The target was bL21, a protein of the large subunit of the bacterial ribosome. The binder was a nanobody, a single antibody domain that reaches its target mainly through three loops, CDR1, CDR2 and CDR3. Both chains are numbered sequentially from their first residue, so the nanobody numbers do not follow an antibody scheme.

Target sequence: MAYAIFEDSGTQFKVEPGDVLEVDLRPVAEGTDTITFDKVLLISGDAGVKIGQPLVSGATVTAKLLGQIKDDKIFVERFTRRKGFHRRVGHRQKYLAIKIEAING

The site lay mostly on strands of the target. Its middle was nonpolar, with Val20, Leu21, Leu66, Ile69 and Ala97, and around this patch stood positively charged side chains: Lys64, Lys70, Arg92, Lys94 and Lys99. A binder therefore had greasy surface to cover and positive charge to answer.

Starting nanobody: QVQLVESGGGLVRTGGSLRLSCAASGSGAYITIAKWYRQAPGLQREWIATINNGDDVTYASSVEGRFTGSRENEETVYLYLNNLEPEDTAVYYCEVIDLREKRDYWGQGTQVTVSS

The predicted pose of the binder on its target:
Amino acid sequence: MAYAIFEDSGTQFKVEPGDVLEVDLRPVAEGTDTITFDKVLLISGDAGVKIGQPLVSGATVTAKLLGQIKDDKIFVERFTRRKGFHRRVGHRQKYLAIKIEAING
Amino acid sequence: QVQLVESGGGLVRTGGSLRLSCAASGSGAYITIAKWYRQAPGLQREWIATINNGDDVTYASSVEGRFTGSRENEETVYLYLNNLEPEDTAVYYCEVIDLREKRDYWGQGTQVTVSS
Repeated sequence: MAYAIFEDSGTQFKVEPGDVLEVDLRPVAEGTDTITFDKVLLISGDAGVKIGQPLVSGATVTAKLLGQIKDDKIFVERFTRRKGFHRRVGHRQKYLAIKIEAING
Repeated sequence: QVQLVESGGGLVRTGGSLRLSCAASGSGAYITIAKWYRQAPGLQREWIATINNGDDVTYASSVEGRFTGSRENEETVYLYLNNLEPEDTAVYYCEVIDLREKRDYWGQGTQVTVSS
């Protein structure tokens, strides 16, 4: 099975076609259903391994945009008052859900 | 096995309304995200609405203000089609994403036909 490692928003992802995962938000034009990642660090396939220096030249990973997800990264609410400590409540983070379609390169 | 069924299509006059339904059934059925698409004869499939987790719905500009998506529960979503025009004639598809199982499913589509 082919796989790739790409970097997006400071995070590395090891993926195969068909994988469903979450990535950070980015501007997406209306009607866009495909996202392309061009920071590919490694591709492994039947023809061997390509290792980036630091990127594999010309390589991309394409994914289908599935939708936007609200998810809580850190959610601890404490209404007990503590001196010098947080008054923040939890917040919801937004991500894009994607499905990997192809590894090109 | 999860099955996804669209329903609610039919023949309607210009200016009419329909409610499309997208229901996931079977053991473990769960809708994290539902996406509505349509495909008119001879054209590419067009995204028209996304019902994200919770109550957030986004729309293509071609349908905004006329179509409304909603979630009934974790297994069923709707798309309300209002002020239909002949250009809305298409097969309407639902894609359901289950992020708990990291899978997506497609229905077989439901025909909407808008007559003059």

Every structure described here was modelled, and every effect on binding was computed rather than measured. Each variant was compared with the best design so far, which at the outset was the starting nanobody.

Variant 1: I33L and K35F

Both swaps fell in CDR1. The binder's Ile33 packed against target residues Leu66, Gly67 and Ile69. Its Lys35 lay against Leu66, and its side chain hydrogen-bonded to the backbone of Leu65 and Leu66. The affinity of the I33L and K35F variant probably sank below that of the best design so far, which stayed in place. The model gave no trustworthy placement for either new side chain. Phenylalanine cannot form the hydrogen bonds that lysine made, which may have contributed, but the pair cannot be separated here.

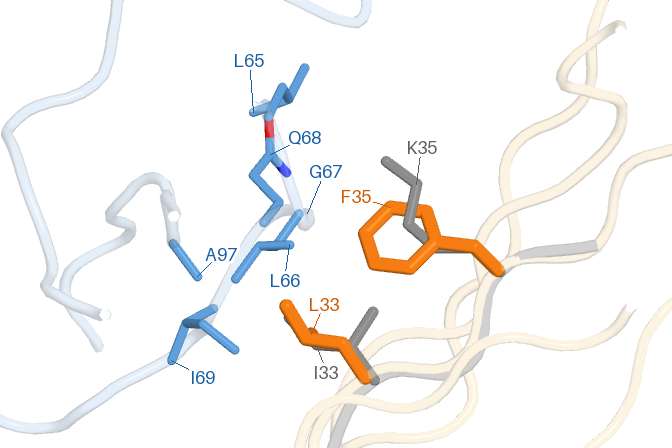
The I33L and K35F variant laid onto the earlier design's pose, with old side chains in gray, new ones in orange and target residues Leu65, Leu66, Gly67, Gln68, Ile69 and Ala97 in blue. These views use one predicted model apiece and draw its polar contacts as dashes; a bond that most other predictions lack is treated as absent in the text.

Variant 2: I33V and N52T

Ile33 was swapped again, this time with Asn52 of CDR2, which packed on the target's Gln68 and hydrogen-bonded through its side chain to that residue's backbone. Seemingly, the variant's predicted affinity was the same as that of the best design so far, and nothing was carried forward. Val33 made only light contact with Leu66, Ile69 and Ala97. Thr52 kept the hydrogen bond and also reached Ile69. The binding pose shifted: Leu99 gained Val20 and Leu21, while Asp56 lost its salt bridge with Lys70. Gains and losses may simply have offset each other.

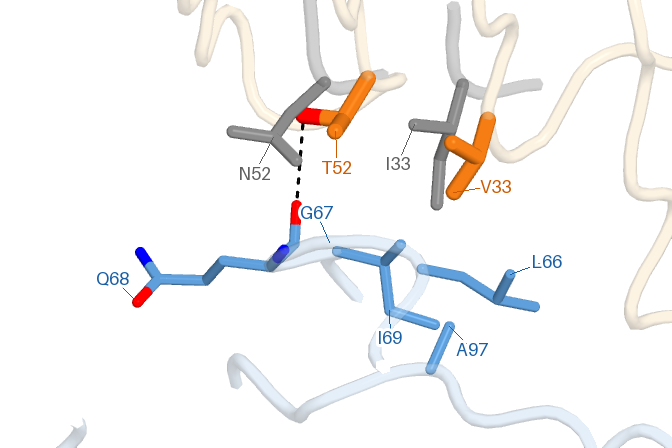
I33V and N52T beside target residues Leu66, Gly67, Gln68, Ile69 and Ala97.

Variant 3: R103Y

Arg103, in CDR3, brushed lightly against the target's Val20. Following R103Y, the complex with the target was predicted to be equally stable, so the earlier design was kept. Tyr103 had no steady contact with the target. Elsewhere, the binder's Asp56 formed a salt bridge with Lys94 and its Asp104 formed one with Lys64, though Asp104 no longer packed on Lys99. The original arginine contributed little contact, which probably left little to lose.

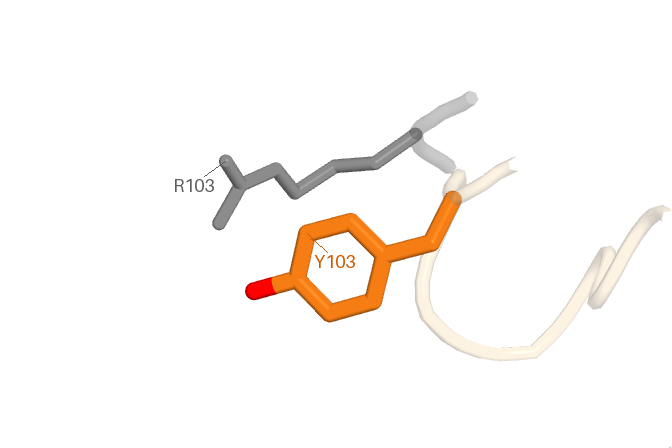
R103Y, with no target residue close enough to be drawn.

Variant 4: L99M

Leu99, also in CDR3, packed on the target's Ile69 and Ala97. The L99M variant's predicted binding to the target outperformed the best design so far by a large margin, and Met99 was carried forward. The new side chain kept both contacts and added Val20, Leu21 and Glu22. Methionine is nonpolar like leucine but longer and more flexible, which probably let it cover more of the greasy patch.

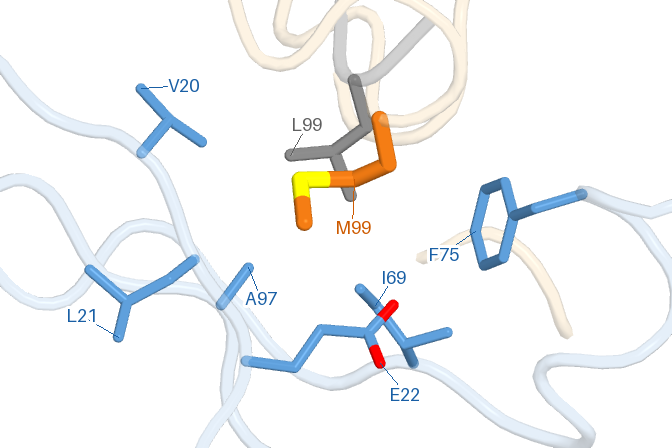
L99M beside target residues Val20, Leu21, Glu22, Ile69, Phe75 and Ala97.

Variant 5: N52T

With Met99 in place, Asn52 was swapped for threonine alone. As before, the asparagine packed on Gln68 and its side chain hydrogen-bonded to the backbone there. N52T versus the best design so far: predicted weaker, so Asn52 stayed. Thr52 touched Gln68 only lightly, and the hydrogen bond was gone. Thr32 now packed on Ile69, but Lys35 lost its hydrogen bond to the backbone of Leu65 and Asn53 lost its packing on Ile69. Threonine's shorter side chain may have been less able to hold this spot.

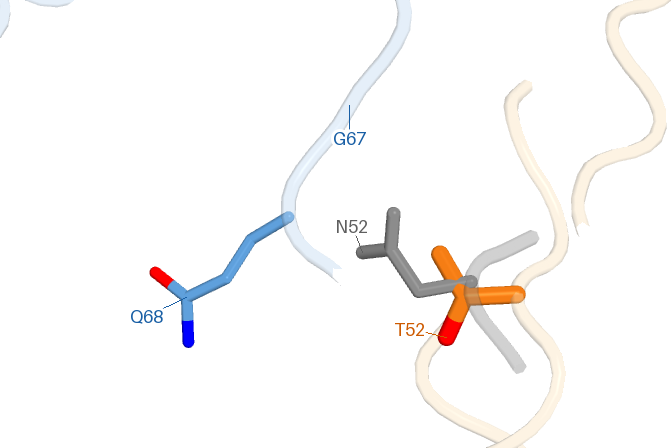
N52T beside target residues Gly67 and Gln68.

Variant 6: N52Q and M99Q

This variant changed Asn52, with its hydrogen bond and packing at Gln68, together with Met99, which packed on Val20, Leu21, Glu22, Ile69 and Ala97. Annotation for N52Q with M99Q: probably a much worse binder, and neither swap was kept. Neither glutamine could be placed with confidence. Putting a polar side chain at position 99, against a largely nonpolar patch, is a plausible part of the cause, but the swap at 52 shares the blame.

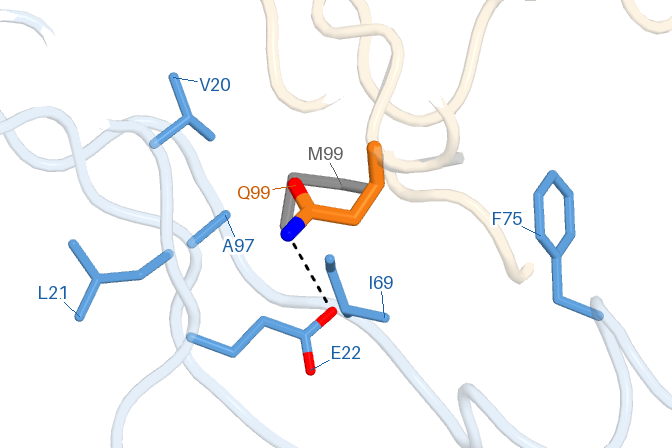
M99Q beside target residues Val20, Leu21, Glu22, Ile69, Phe75 and Ala97.

Variant 7: K102S

Lys102, near the end of CDR3, packed on the target's Val20. The K102S variant's affinity probably sank far below that of the best design so far, and the lysine was retained. Ser102 still packed on Val20, so the contacts do not explain so large a drop. Serine is shorter and carries no charge, but nothing in the model shows which difference mattered.

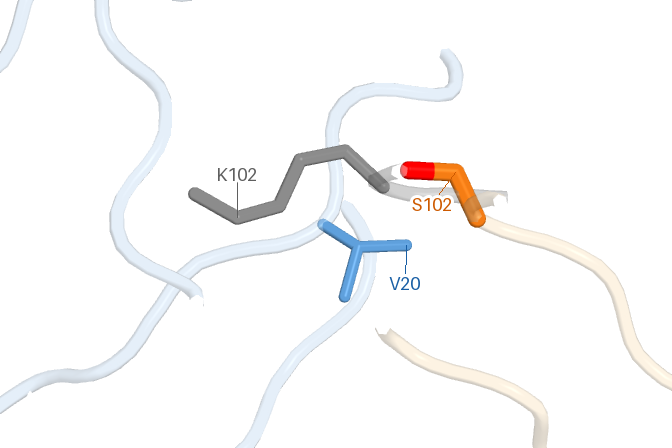
K102S beside target residue Val20.

Variant 8: T32S and D56N

Thr32 of CDR1 lightly touched Ile69. Asp56 of CDR2, which had paired with Lys70 in the starting design, made only light contact with Gln68 and Lys70 in the best design so far. Seemingly, the variant's predicted affinity was the same as before, and the best design did not change. Ser32 kept the light touch on Ile69, while Asn56 had no steady contact. Since both original side chains were only loosely engaged, there was probably little to lose at either position.

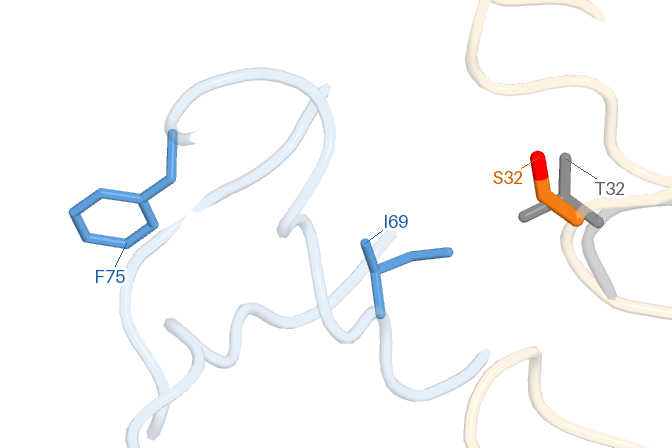
T32S beside target residues Ile69 and Phe75.

Variant 9: N53R

Asn53, in CDR2, packed on the target's Ile69 and used its side chain to hydrogen-bond to the backbone of Lys70. Following N53R, the complex was predicted to be equally stable, and asparagine stayed. Arg53 still packed on Ile69 and formed a salt bridge with the target's Asp71 in place of the hydrogen bond. Nearby, Met99 gained Tyr95 but lost Leu21. The new charge pairing may have roughly paid for what was given up.

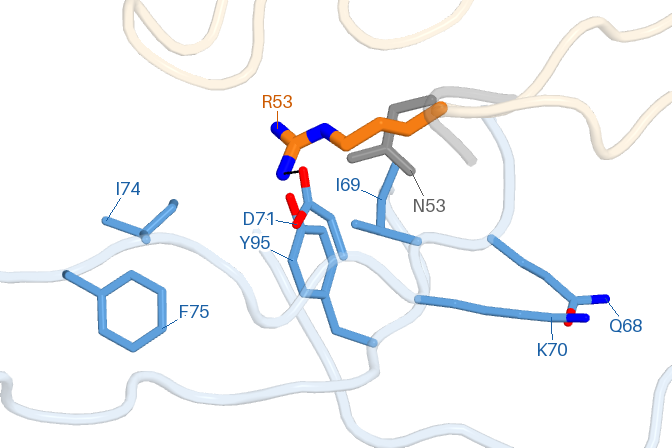
N53R beside target residues Gln68, Ile69, Lys70, Asp71, Ile74, Phe75 and Tyr95.

Variant 10: I33L and D104Y

Ile33 still packed on Leu66, Gly67 and Ile69. Asp104, in CDR3, both packed on the target's Lys99 and formed a salt bridge with it. The predicted binding of the I33L and D104Y variant paralleled the best design so far, and neither swap was carried forward. Leu33 touched the same three residues as isoleucine had. Tyr104 packed on Val20 and Lys99 but gave up the salt bridge. Its larger aromatic surface may have made up for the missing charge, though the two swaps cannot be judged separately here.

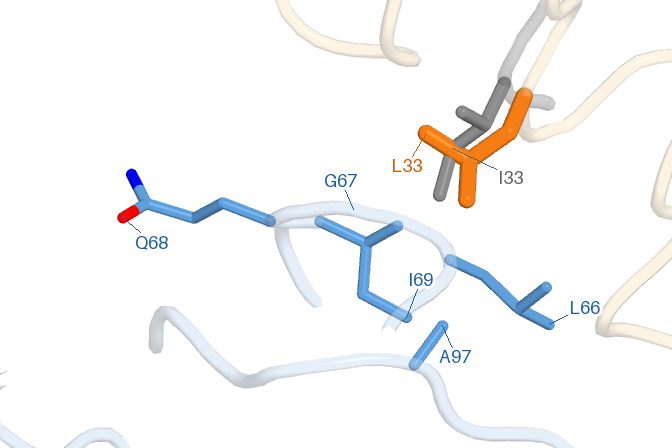
I33L beside target residues Leu66, Gly67, Gln68, Ile69 and Ala97.

Variant 11: R100N

Arg100, in CDR3, had no steady contact with the target. R100N versus the best design so far: predicted equivalent, so the arginine remained. Asn100 had no steady contact either. A swap between two side chains that both stay clear of the target would be expected to change little.

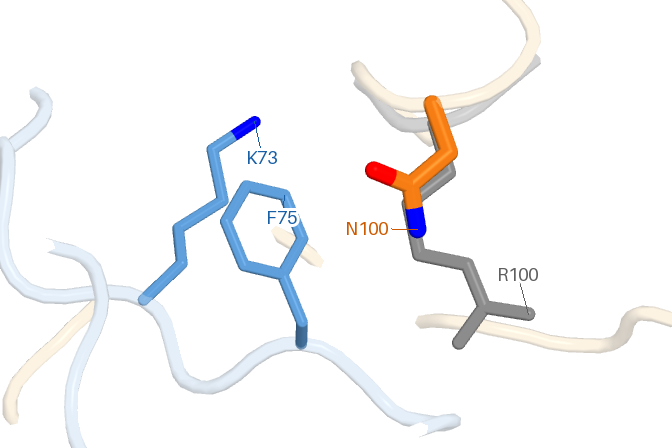
R100N beside target residues Lys73 and Phe75.

Variant 12: D104E

Asp104, with its packing and salt bridge at Lys99, was swapped for the other acidic residue. Annotation for D104E: probably a worse binder, and aspartate was kept. Glu104 formed salt bridges with both Lys64 and Lys99 but no longer packed on Lys99. The negative charge was preserved and even found a second partner, so the extra length probably fitted less well here.

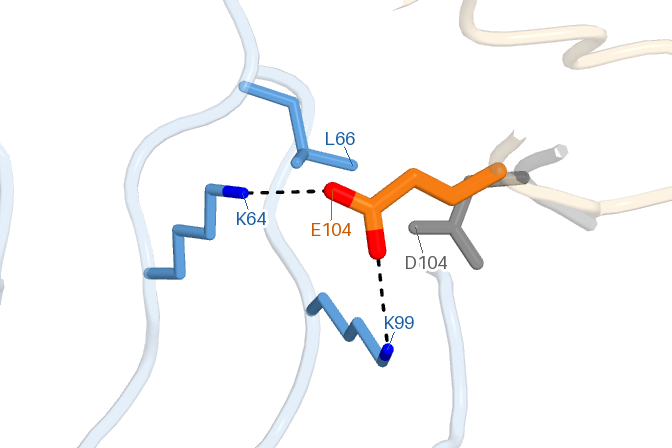
D104E beside target residues Lys64, Leu66 and Lys99.

Variant 13: E95I

Glu95, at the start of CDR3, formed a salt bridge with the target's Lys64. The E95I variant's affinity probably sank far below that of the best design so far, and glutamate stayed. Ile95 had no steady contact with the target. A nonpolar side chain cannot pair with a lysine's charge, and the loss of that pairing is the likely reason.

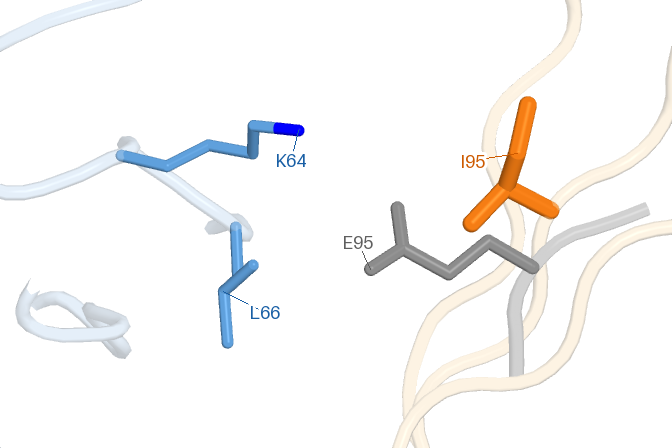
E95I beside target residues Lys64 and Leu66.

Variant 14: I33L

Here Ile33, packed on Leu66, Gly67 and Ile69, was swapped for leucine with nothing else altered. Seemingly, the variant's predicted affinity was higher than that of the best design so far, and Leu33 was carried forward alongside Met99. Leu33 packed on the same three residues, while Asn52 lost its packing on Gln68. The listed contacts therefore do not explain the gain. The two side chains are equal in size but branch differently, so a slightly better fit is possible.

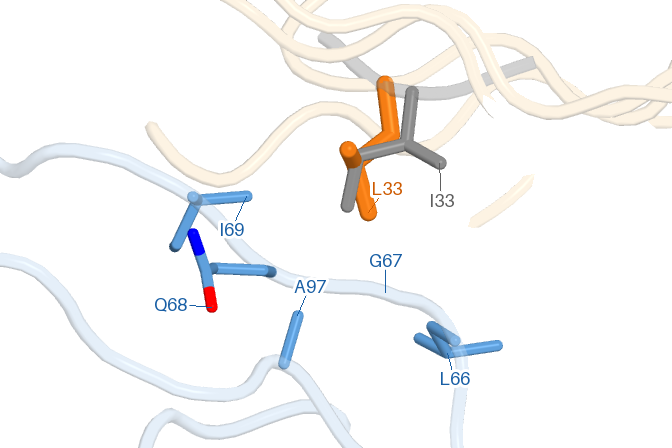
I33L beside target residues Leu66, Gly67, Gln68, Ile69 and Ala97.

Variant 15: L33V

The new Leu33 was then swapped for valine. Following L33V, the complex was predicted to be far less stable, and leucine stayed. Val33 only grazed Leu66, Gly67, Gln68 and Ile69, although Asn52 regained its packing on Gln68. Valine is smaller, and probably left the nonpolar surface under position 33 poorly covered.

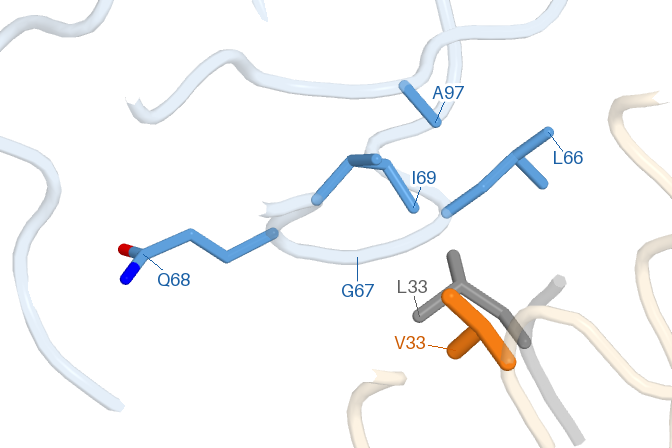
L33V beside target residues Leu66, Gly67, Gln68, Ile69 and Ala97.

Variant 16: D104N

Asp104 still packed on Lys99 and held it in a salt bridge. The D104N variant's predicted binding to the target underperformed the best design so far, and aspartate was kept. Asn104 packed on Lys99 and formed a hydrogen bond with it. Asparagine is close to aspartate in size but has no charge, so the missing charge attraction probably accounts for the drop.

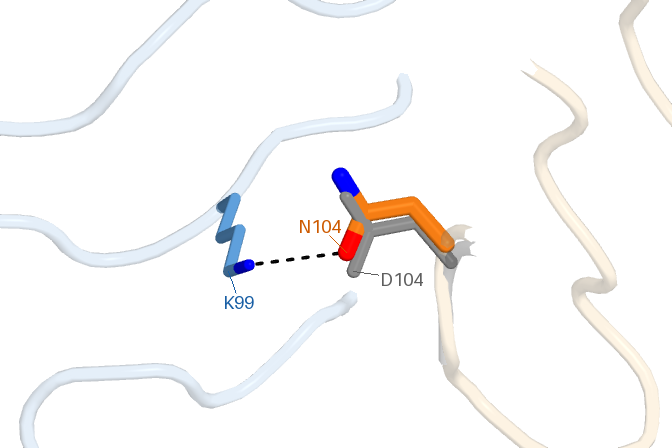
D104N beside target residue Lys99.

Variant 17: G54L and I97F

Gly54, in CDR2, lightly touched the target's Lys70, and Ile97, in CDR3, packed on Leu66. G54L with I97F versus the best design so far: predicted weaker, so neither was kept. Leu54 packed on Gln68, Ile69, Lys70 and Lys94, and Phe97 covered Val20 as well as Leu66. Against that, Lys35 lost its hydrogen bond to the backbone of Leu65, and Asp104 lost its packing on Lys99. The added bulk may have disturbed those contacts, but the result cannot be pinned on either swap.

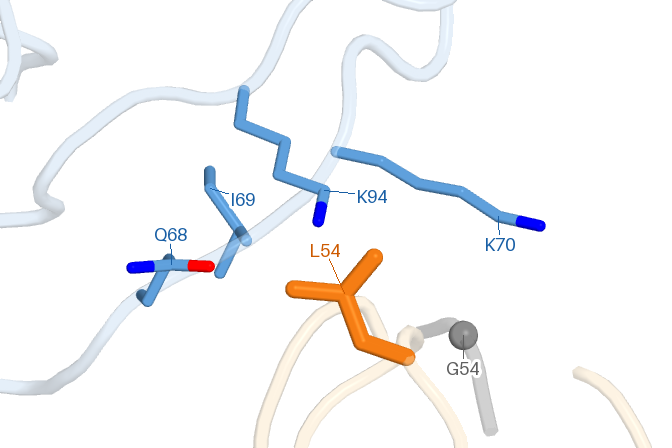
G54L beside target residues Gln68, Ile69, Lys70 and Lys94.

Variant 18: G54M and D98N

Gly54 was swapped again, together with Asp98 of CDR3, which had no steady contact with the target. Annotation for G54M with D98N: probably a better binder, and both swaps were carried forward. Met54 packed on Gln68, Ile69, Lys70 and Lys94, while Asn98 remained without steady contact. Lys35 lost its hydrogen bond to the backbone of Leu65, and Met99 no longer packed on Ala97. The new surface covered by methionine is a likely source of the gain, though D98N was never tested alone.

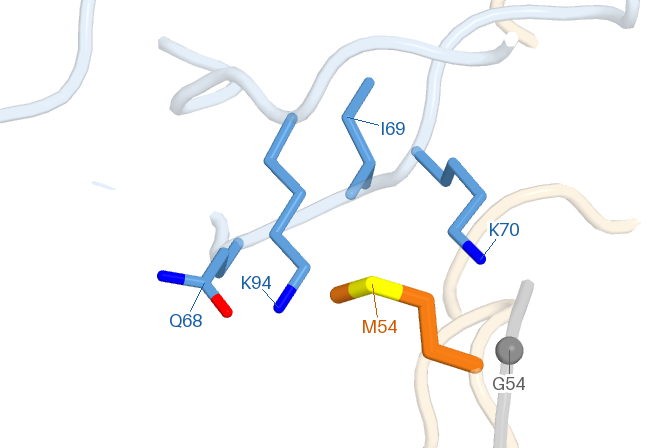
G54M beside target residues Gln68, Ile69, Lys70 and Lys94.

Variant 19: Y30M and N52L

Tyr30 of CDR1 lightly touched the target's Asp72, and the side chain of Asn52 hydrogen-bonded to the backbone of Gln68. The affinity of the Y30M and N52L variant probably sank far below that of the best design so far, which was left unchanged. Met30 had no steady contact. Leu52 packed on Ile69 and Lys70 but could not replace the hydrogen bond, a likely part of the loss. Contacts also disappeared around it: Leu33 lost Leu66, Asn53 lost Ile69 and Met54 lost Gln68.

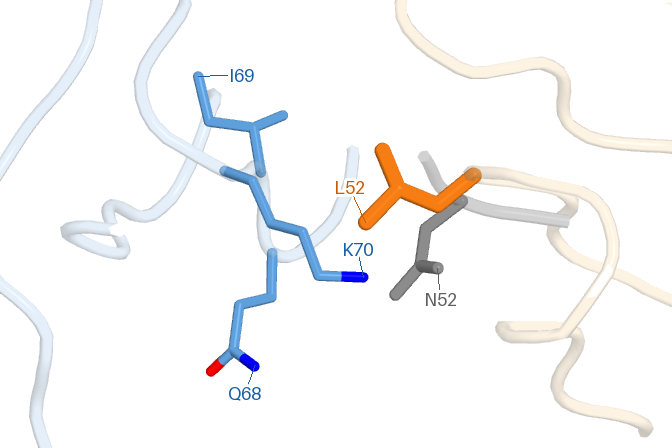
N52L beside target residues Gln68, Ile69 and Lys70.

The final design

The overall best was the design carrying I33L, G54M, D98N and L99M, predicted to bind far more strongly than the starting nanobody.

Final nanobody: QVQLVESGGGLVRTGGSLRLSCAASGSGAYITLAKWYRQAPGLQREWIATINNMDDVTYASSVEGRFTGSRENEETVYLYLNNLEPEDTAVYYCEVINMREKRDYWGQGTQVTVSS

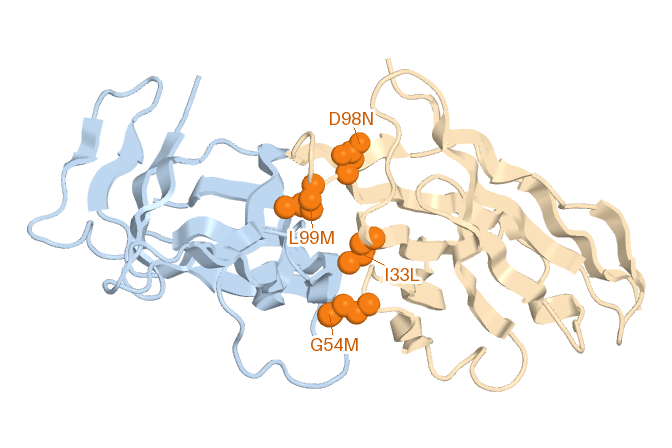
The whole final complex, with the target in pale blue, the binder in pale orange and the side chains that differ from the start as orange spheres.

What this target wants from a binder

The predictions favored nonpolar side chains of the right size over the middle of the site. At position 99, methionine was preferred to leucine, spreading over Val20, Leu21 and Ile69, and a polar glutamine there was part of a much weaker pair. At position 33, leucine did better than isoleucine. Valine was far worse when tested alone, though it had passed without loss beside N52T in the starting design. At position 54, methionine appeared in an improved pair and leucine in a weakened one, so a long nonpolar side chain there is promising rather than proven.

Around that patch, the predictions favored acidic side chains facing the lysines. Glu95 answered Lys64, and replacing it with isoleucine was very costly. Asp104 suited Lys99: a longer acid and an uncharged asparagine both weakened binding, while tyrosine held level only alongside I33L.

Position 52 called for asparagine, whose side chain reached the backbone of Gln68. Threonine alone was weaker, and the pairs containing glutamine or leucine were much weaker. Lys35 held the neighboring backbone in a similar way, and its only replacement, phenylalanine, was in a weaker pair. Lys102 is also best kept, although the contacts do not say why.

Other positions were more forgiving. Swaps at 53, 100 and 103 changed little, as did the joint swap at 32 and 56. Arg100 deserves some caution, because in the final model it formed a salt bridge with Asp72 that was absent when it was tested. What to avoid, on these predictions, is a polar group over the nonpolar patch, an undersized side chain at 33, the loss of acidic partners for Lys64 and Lys99, and added contacts bought at the expense of those already working.